Mutating a nanobody against a pectinesterase inhibitor

The target is a pectinesterase inhibitor from Corchorus olitorius.

Target sequence: MVCTQRYDNALYALNMTAIPAFDEKNYYEAYHAVSIAGHCATTCNDVCNEGGLTMFQQHNNEIYAFTSVVQSLLIKLVPADQL

Starting nanobody, numbered sequentially along the chain: EVQLQESGGGLVQAGGSLRLSCAASGRTSSILVVGWFRQAPGKEREFVAEIFWNVPITYYADSVKGRFTISRDNAKNTVYLQMNSLKPEDTAVYYCAAVPPGPGGYRYWGQGTQVTVSS

The predicted pose of the binder on its target:
């Protein structure tokens, strides 16, 4: 199931990329990595909905909402010339 | 503003190969993901493959896994789709598309390139 692999990559992007980048004050890289997680959650919804499997839809929506909030906070820290 | 230009489409016999290219220009620093989609006549557009711009993550539709390979050349701002073992069912207009960072998904689209696989 493609959706499971996307979840794994979303978690990797958050835990192994976004958090270390934030700790190093590399806010563009943190913003970019959080965007990866949001994308994975969005595309996971598309696959599950097409197959009639809606059990992951709430989790995907929660991940997308979380990443959207984090992105809105991080963008304030990203230098304007990197955006 | 990202502009995408596909190339490499054409006519090929079943079992043959083609390589599609997607050249990106404009604010390419705003690219998170590049993907390939295809649309056959009378069908909905479907996902084929995607590659993340700065990390080694790729995804493939089950129908092309093992036959198609997506890759990138960041020096040329270009993404490639190597299509091997082509089947008549792969006949479609192939579109390149890009996702910028932030919410919203695939926002930029190329014009499409025709791939025709004859039996």
């Amino acid at each position: 199931m493609v959706c499971t692999q996307r979840y794994d990559n979303a978690l990797y992007a958050l835990n192994m990329t976004a958090i270390p980048a934030f700790d190093e004050k590399n806010y563009y890289e943190a913003y970019h990595a959080v965007s990866i997680a949001g994308h994975c959650a969005t595309t996971c919804n598309d696959v599950c909905n097409e197959g009639g499997l809606t059990m992951f839809q709430q989790h995907n929506n929660e991940i997308y909402a979380f990443t959207s909030v984090v992105q809105s906070l991080l963008i304030k820290l990203v230098p304007a010339d990197q955006l | 503003e990202v502009q995408l230009q596909e190339s490499g489409g054409g006519l090929v016999q079943a079992g043959g190969s083609l390589r599609l290219s997607c050249a990106a220009s404009g604010r390419t620093s705003s690219i998170l993901v590049v993907g390939w989609f295809r649309q056959a006549p009378g069908k909905e557009r479907e996902f084929v493959a995607e590659i993340f711009w700065n990390v080694p993550i790729t995804y493939y539709a089950d129908s092309v896994k093992g036959r198609f390979t997506i890759s990138r050349d960041n020096a040329k701002n270009t993404v490639y789709l190597q299509m091997n073992s082509l089947k008549p069912e792969d006949t479609a207009v192939y579109y390149c598309a890009a996702v910028p960072p932030g919410p919203g998904g695939y926002r930029y689209w190329g014009q499409g390139t025709q791939v025709t696989v004859s039996s």

All structures and effects on binding are computed estimates, and none has been tested by experiment.

Problem: What happens when the binder changes L to I at position 32 in CDR1 and I to K at position 57 in CDR2?

Solution: Predicted affinity decreases, and the starting design remains the running best. Binder L32 originally rests on target H32, S35 and I36, and binder I57 on target N9. The mutant cannot be placed reliably, so neither the altered branching nor the new charge can be singled out.

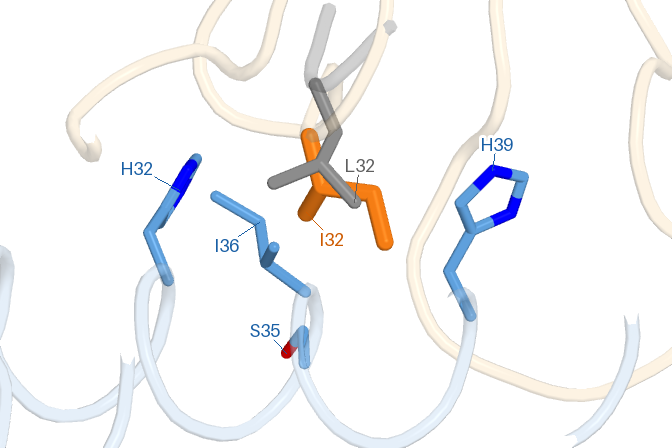
L to I at position 32, with the old side chain gray, the new one orange and target H32, S35, I36 and H39 blue. Each close-up shows one of several predicted models, with close polar atoms joined by dashes; a bond that most other predictions lack is treated as absent in the text.

Problem: How does F to L at position 52 in CDR2 fare?

Solution: By the model, this mutant is less likely to bind, and it is dropped. Binder F52 lies against target I36 and H39. No dependable complex emerges with leucine, which may be too small to replace the flat aromatic ring.

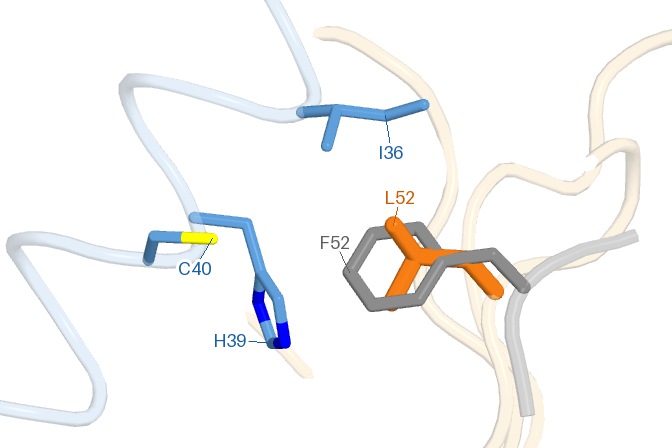
F to L at position 52, beside target I36, H39 and C40.

Problem: What follows from P to M at position 101 in CDR3?

Solution: Predicted affinity increases, making this the running best. Proline contacts target Y31, whereas methionine also reaches target Y28 and H32. A long, flexible, nonpolar side chain seems well suited to these clustered rings.

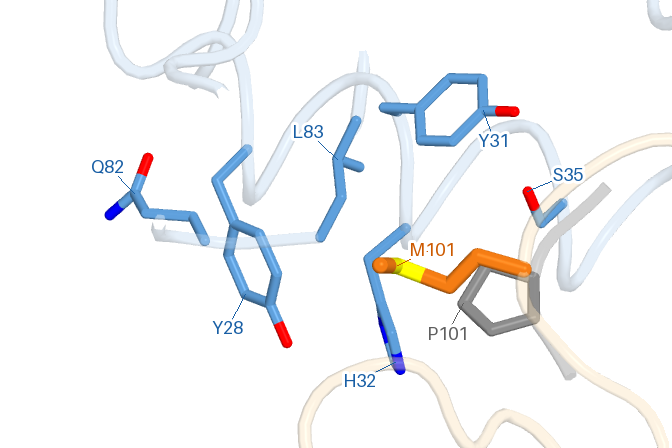
P to M at position 101, near target Y28, Y31 and H32.

Problem: What comes of N to L at position 54 in CDR2, with V to E at position 99 and G to P at position 102 in CDR3?

Solution: The model rates binding more likely, and all three mutations carry forward. Where asparagine only grazes the target, binder L54 settles against target Y28, E29 and H32. Binder E99 turns valine's faint contact with target H39 into a hydrogen bond, while binder P102 loses glycine's backbone bond to target S35. The gains plausibly outweigh the losses, but no mutation is isolated.

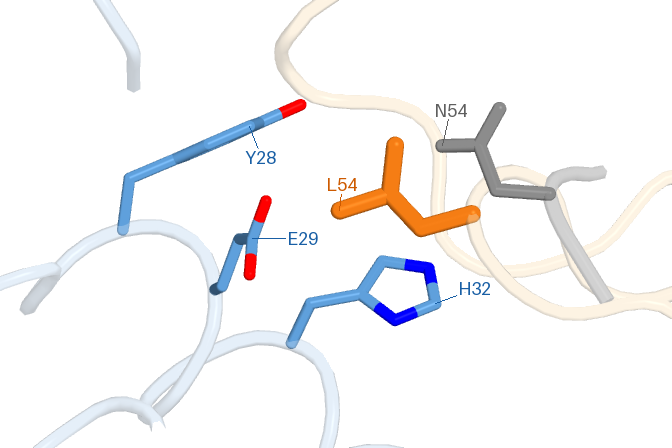
N to L at position 54, with target Y28, E29 and H32.

Problem: What is the effect of L to M at position 32 with Y to E at position 106 in CDR3?

Solution: Predicted affinity increases, and both mutations are kept. Methionine shifts its packing from target H32 and I36 toward H39, while binder F52 and W53 gain contacts with target H32. Binder Y106 only skims target H39, and E106 has no lasting contact. The contacts do not reveal which mutation helps.

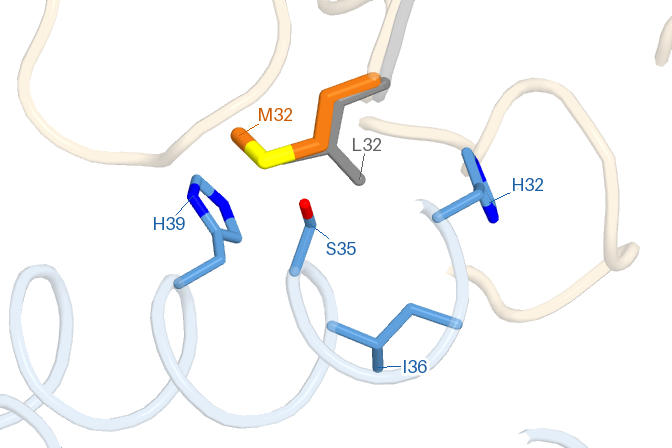
L to M at position 32, among target H32, S35, I36 and H39.

Problem: How does the binder respond to W to Q at position 53 and I to V at position 57, both in CDR2?

Solution: Predicted affinity decreases sharply, so the running best stands. Binder Q53 lacks tryptophan's backbone hydrogen bond to target H32, and binder M32 loses its own. The shorter valine keeps target N9 but no longer reaches I36. Either loosening could contribute.

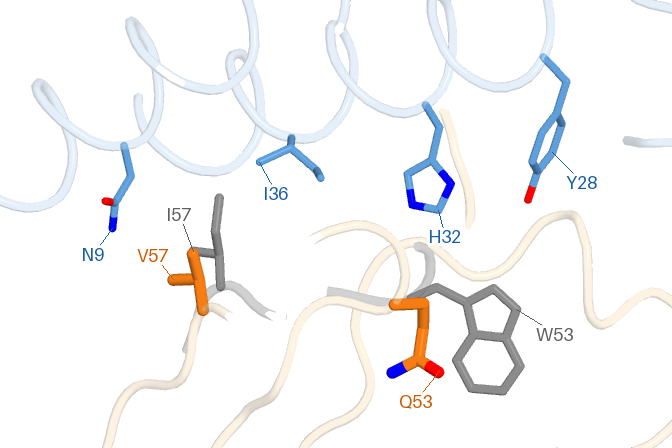
W to Q at position 53 and I to V at position 57, with target N9, Y28, H32 and I36.

Problem: What about S to H at position 29 in CDR1 with L to I at position 54?

Solution: The mutant is much less likely to bind, by the model, and is set aside. Histidine keeps the backbone bond to target Y28 but loses serine's hydrogen bond to the backbone of target Q82. Isoleucine packs much as leucine does, yet binder positions 53 and 54 lose their backbone bonds to target H32. Similar packing apparently cannot make up for those bonds.

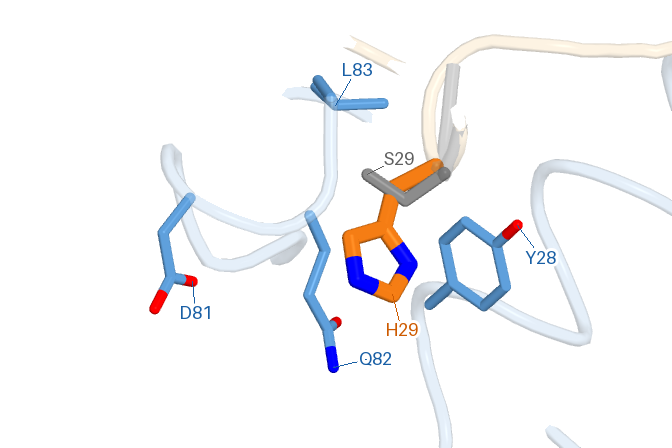
S to H at position 29, near target Y28, D81, Q82 and L83.

Problem: What results from F to L at position 52 with L to S at position 54?

Solution: There is a large decrease in predicted affinity, and neither is kept. Binder F52 covers target H32, I36 and H39, and binder L54 covers target Y28, E29 and H32. Smaller side chains probably bury less of this helix, though no reliable structure confirms it.

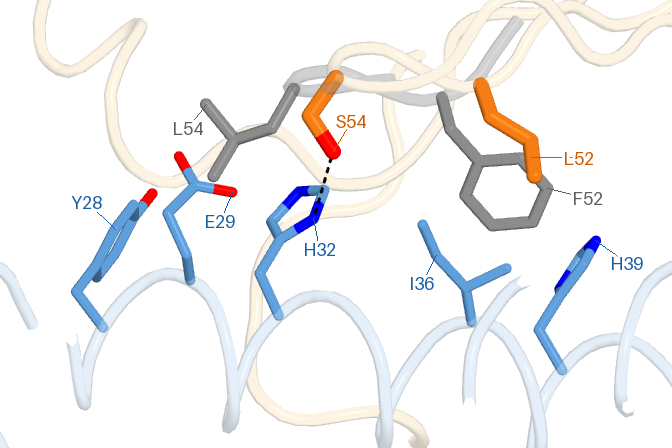
F to L at position 52 and L to S at position 54, with target Y28, E29, H32, I36 and H39.

Problem: How do I to A at position 31 in CDR1 and F to I at position 52 fare together?

Solution: Modeled binding becomes far less likely, leaving the running best unchanged. The mutant's placement is uncertain. Because binder I31 only brushes target H32, losing the well-packed ring of binder F52 is the likelier cause.

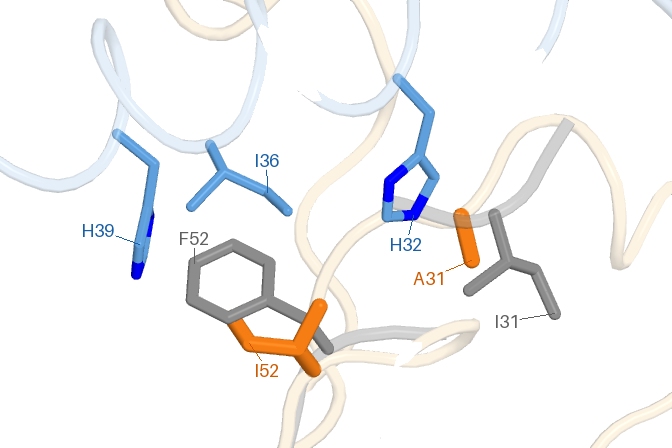
I to A at position 31 and F to I at position 52, beside target H32, I36 and H39.

Problem: What happens with M to L at position 32, L to N at position 54 and E to K at position 99?

Solution: Predicted affinity decreases greatly, and the mutant is discarded. Binder L32 packs more broadly but lacks the backbone bond to target H32, and binder K99 hydrogen bonds to target H39. Binder N54 bonds to target H32 but gives up Y28 and E29. That retreat may matter, as may the charge reversal.

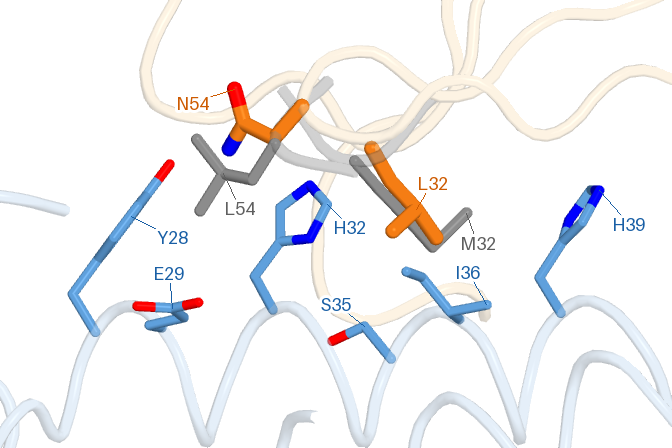
M to L at position 32 and L to N at position 54, with target Y28, E29, H32, S35, I36 and H39.

Problem: What does Y to E at position 59 in CDR2 do?

Solution: It makes binding much less likely in the model, and the running best holds. Tyrosine lies along target Q5, R6 and N9. Glutamate keeps the Q5 contact and a hydrogen bond to N9 but leaves R6, and binder E50 loses its salt bridge to that arginine. Disengaging target R6 may explain the cost.

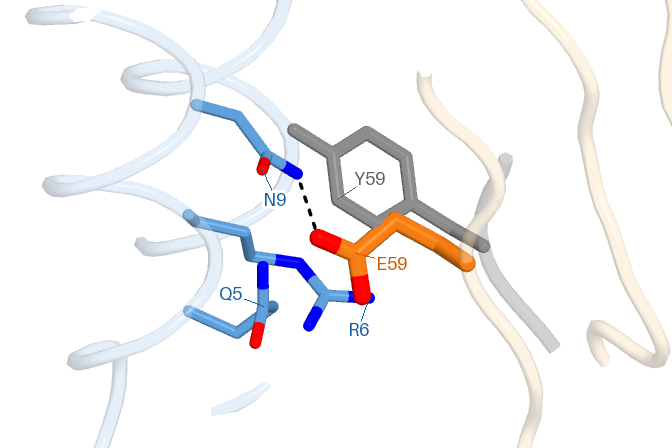
Y to E at position 59, near target Q5, R6 and N9.

Problem: What follows from L to I at position 54, Y to R at position 59 and P to E at position 103 in CDR3?

Solution: Predicted affinity decreases steeply, and none is retained. Binder P103 fits against target S35, G38 and H39, with a backbone bond to target Y64. Glutamate may suit that snug site poorly, and binder R59 may repel target R6. Without a trustworthy complex, both ideas remain conjecture.

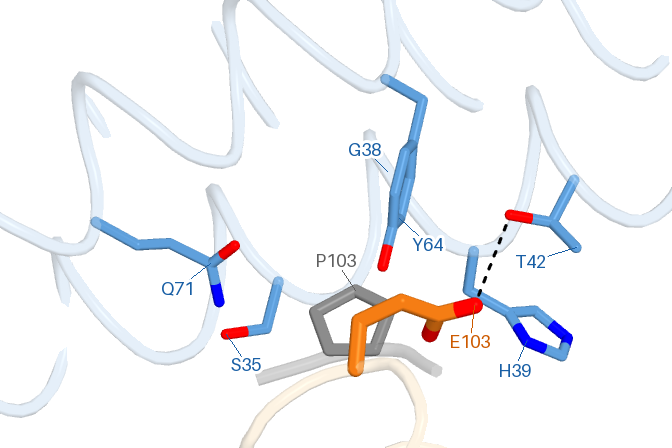
P to E at position 103, with target S35, G38, H39 and Y64.

Problem: What comes of V to D at position 33 in CDR1, F to W at position 52 and L to N at position 54?

Solution: By the model, the mutant is far less likely to bind, so it is dropped. Its contacts cannot be assigned reliably. It adds charge where valine grazes target H39, enlarges the ring beside target I36 and removes the leucine against target Y28, any of which could hurt.

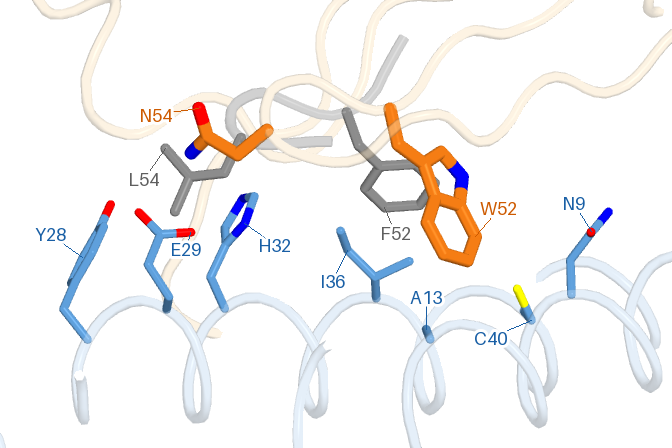
F to W at position 52 and L to N at position 54, near target Y28, E29, H32 and I36.

Problem: How does the binder respond to M to L at position 32 with Y to E at position 59?

Solution: Predicted affinity increases, and this becomes the running best. Leucine adds packing against target H32 and I36 while keeping the backbone bond to H32. Binder E59 takes over the salt bridge to target R6 from binder E50, and binder E99 regains its hydrogen bond to target H39. Since the same glutamate fares badly alongside binder M32, leucine makes the difference here, perhaps by seating the loops differently.

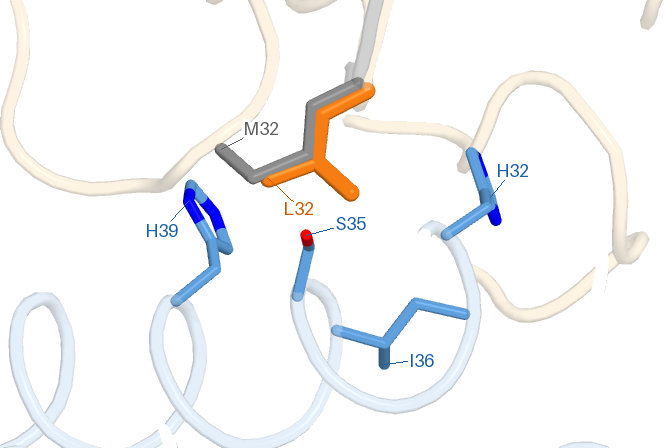
M to L at position 32, among target H32, S35, I36 and H39.

Problem: What is the effect of L to V at position 32 with P to N at position 102?

Solution: A large decrease in predicted affinity leaves the running best in place. Valine holds target S35 and I36 but loses H39 and H32, including the backbone bond. Binder position 102 has little contact either way, so valine's short reach is the more apparent explanation.

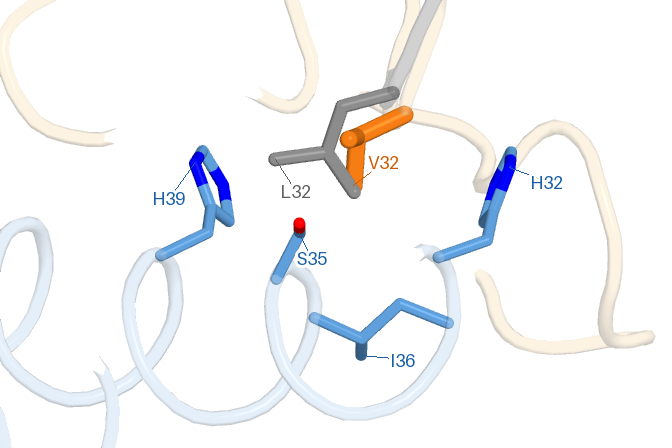
L to V at position 32, beside target H32, S35, I36 and H39.

Problem: What about L to F at position 54 with T to K at position 58 in CDR2?

Solution: The model finds binding much less likely, and both are rejected. Phenylalanine meets target Y28 and H32 but loses E29 and the backbone bond to H32. Lysine loses threonine's backbone bond to target Q5. The larger side chains may displace the loop.

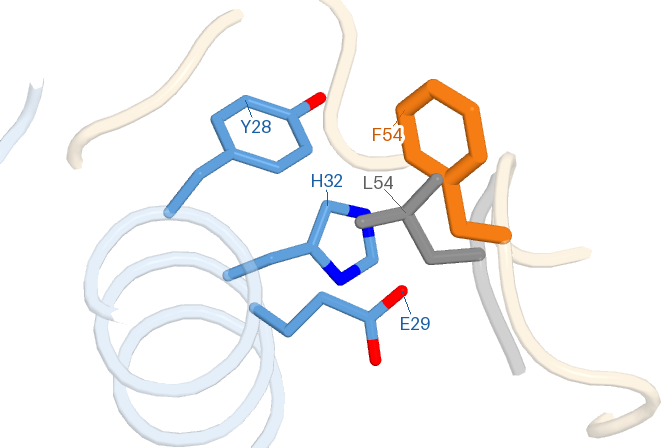
L to F at position 54, with target Y28, E29 and H32.

Problem: What results from L to S at position 32, L to T at position 54 and E to T at position 99?

Solution: Predicted affinity decreases markedly, and the running best stays. No convincing complex forms in the model. Small polar residues presumably cannot replace the leucines' packing around target H32, and threonine may be too short to bond to target H39 as glutamate does.

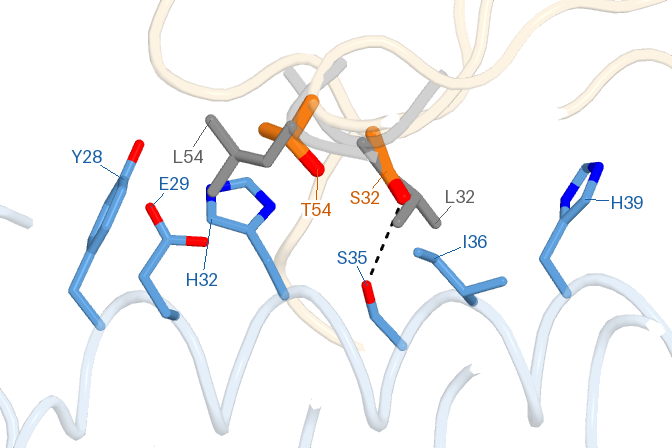
L to S at position 32 and L to T at position 54, with target Y28, E29, H32, S35, I36 and H39.

The overall best design carries L54, E59, E99, M101, P102 and E106 as its differences from the start, and its predicted affinity is much higher.

Final sequence: EVQLQESGGGLVQAGGSLRLSCAASGRTSSILVVGWFRQAPGKEREFVAEIFWLVPITEYADSVKGRFTISRDNAKNTVYLQMNSLKPEDTAVYYCAAEPMPPGGERYWGQGTQVTVSS

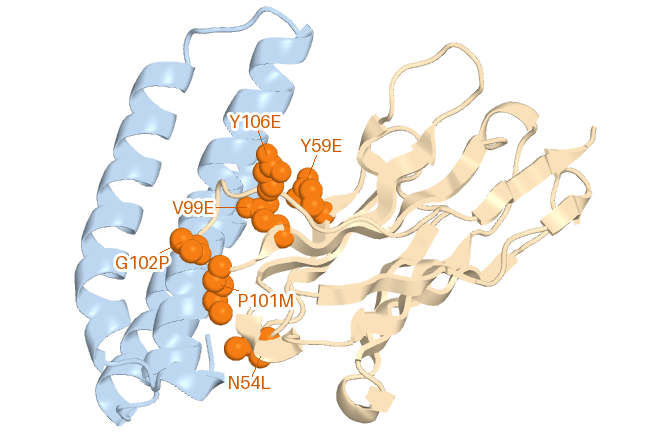
The final complex, with the target pale blue, the binder pale orange and side chains that differ from the start as orange spheres.

The predictions favor nonpolar cover for the target helix from Y28 to H39. On the binder, that means phenylalanine at 52, leucine at 54, methionine at 101, proline at 103, and leucine or methionine at 32, with leucine preferred when 59 is glutamate. Polar contacts complete the modeled interface: binder S29 bonds to target Y28 and Q82, binder E50 and E99 bond to target H39, and binder E59 pairs with target R6.

The predictions disfavor mutants that replace binder F52 or L54, shorten binder residue 32, leave target R6 without a partner or shed backbone bonds to target H32 without compensation. Most of these mutations come in combinations, so the preferences are best read as depending on the rest of the binder.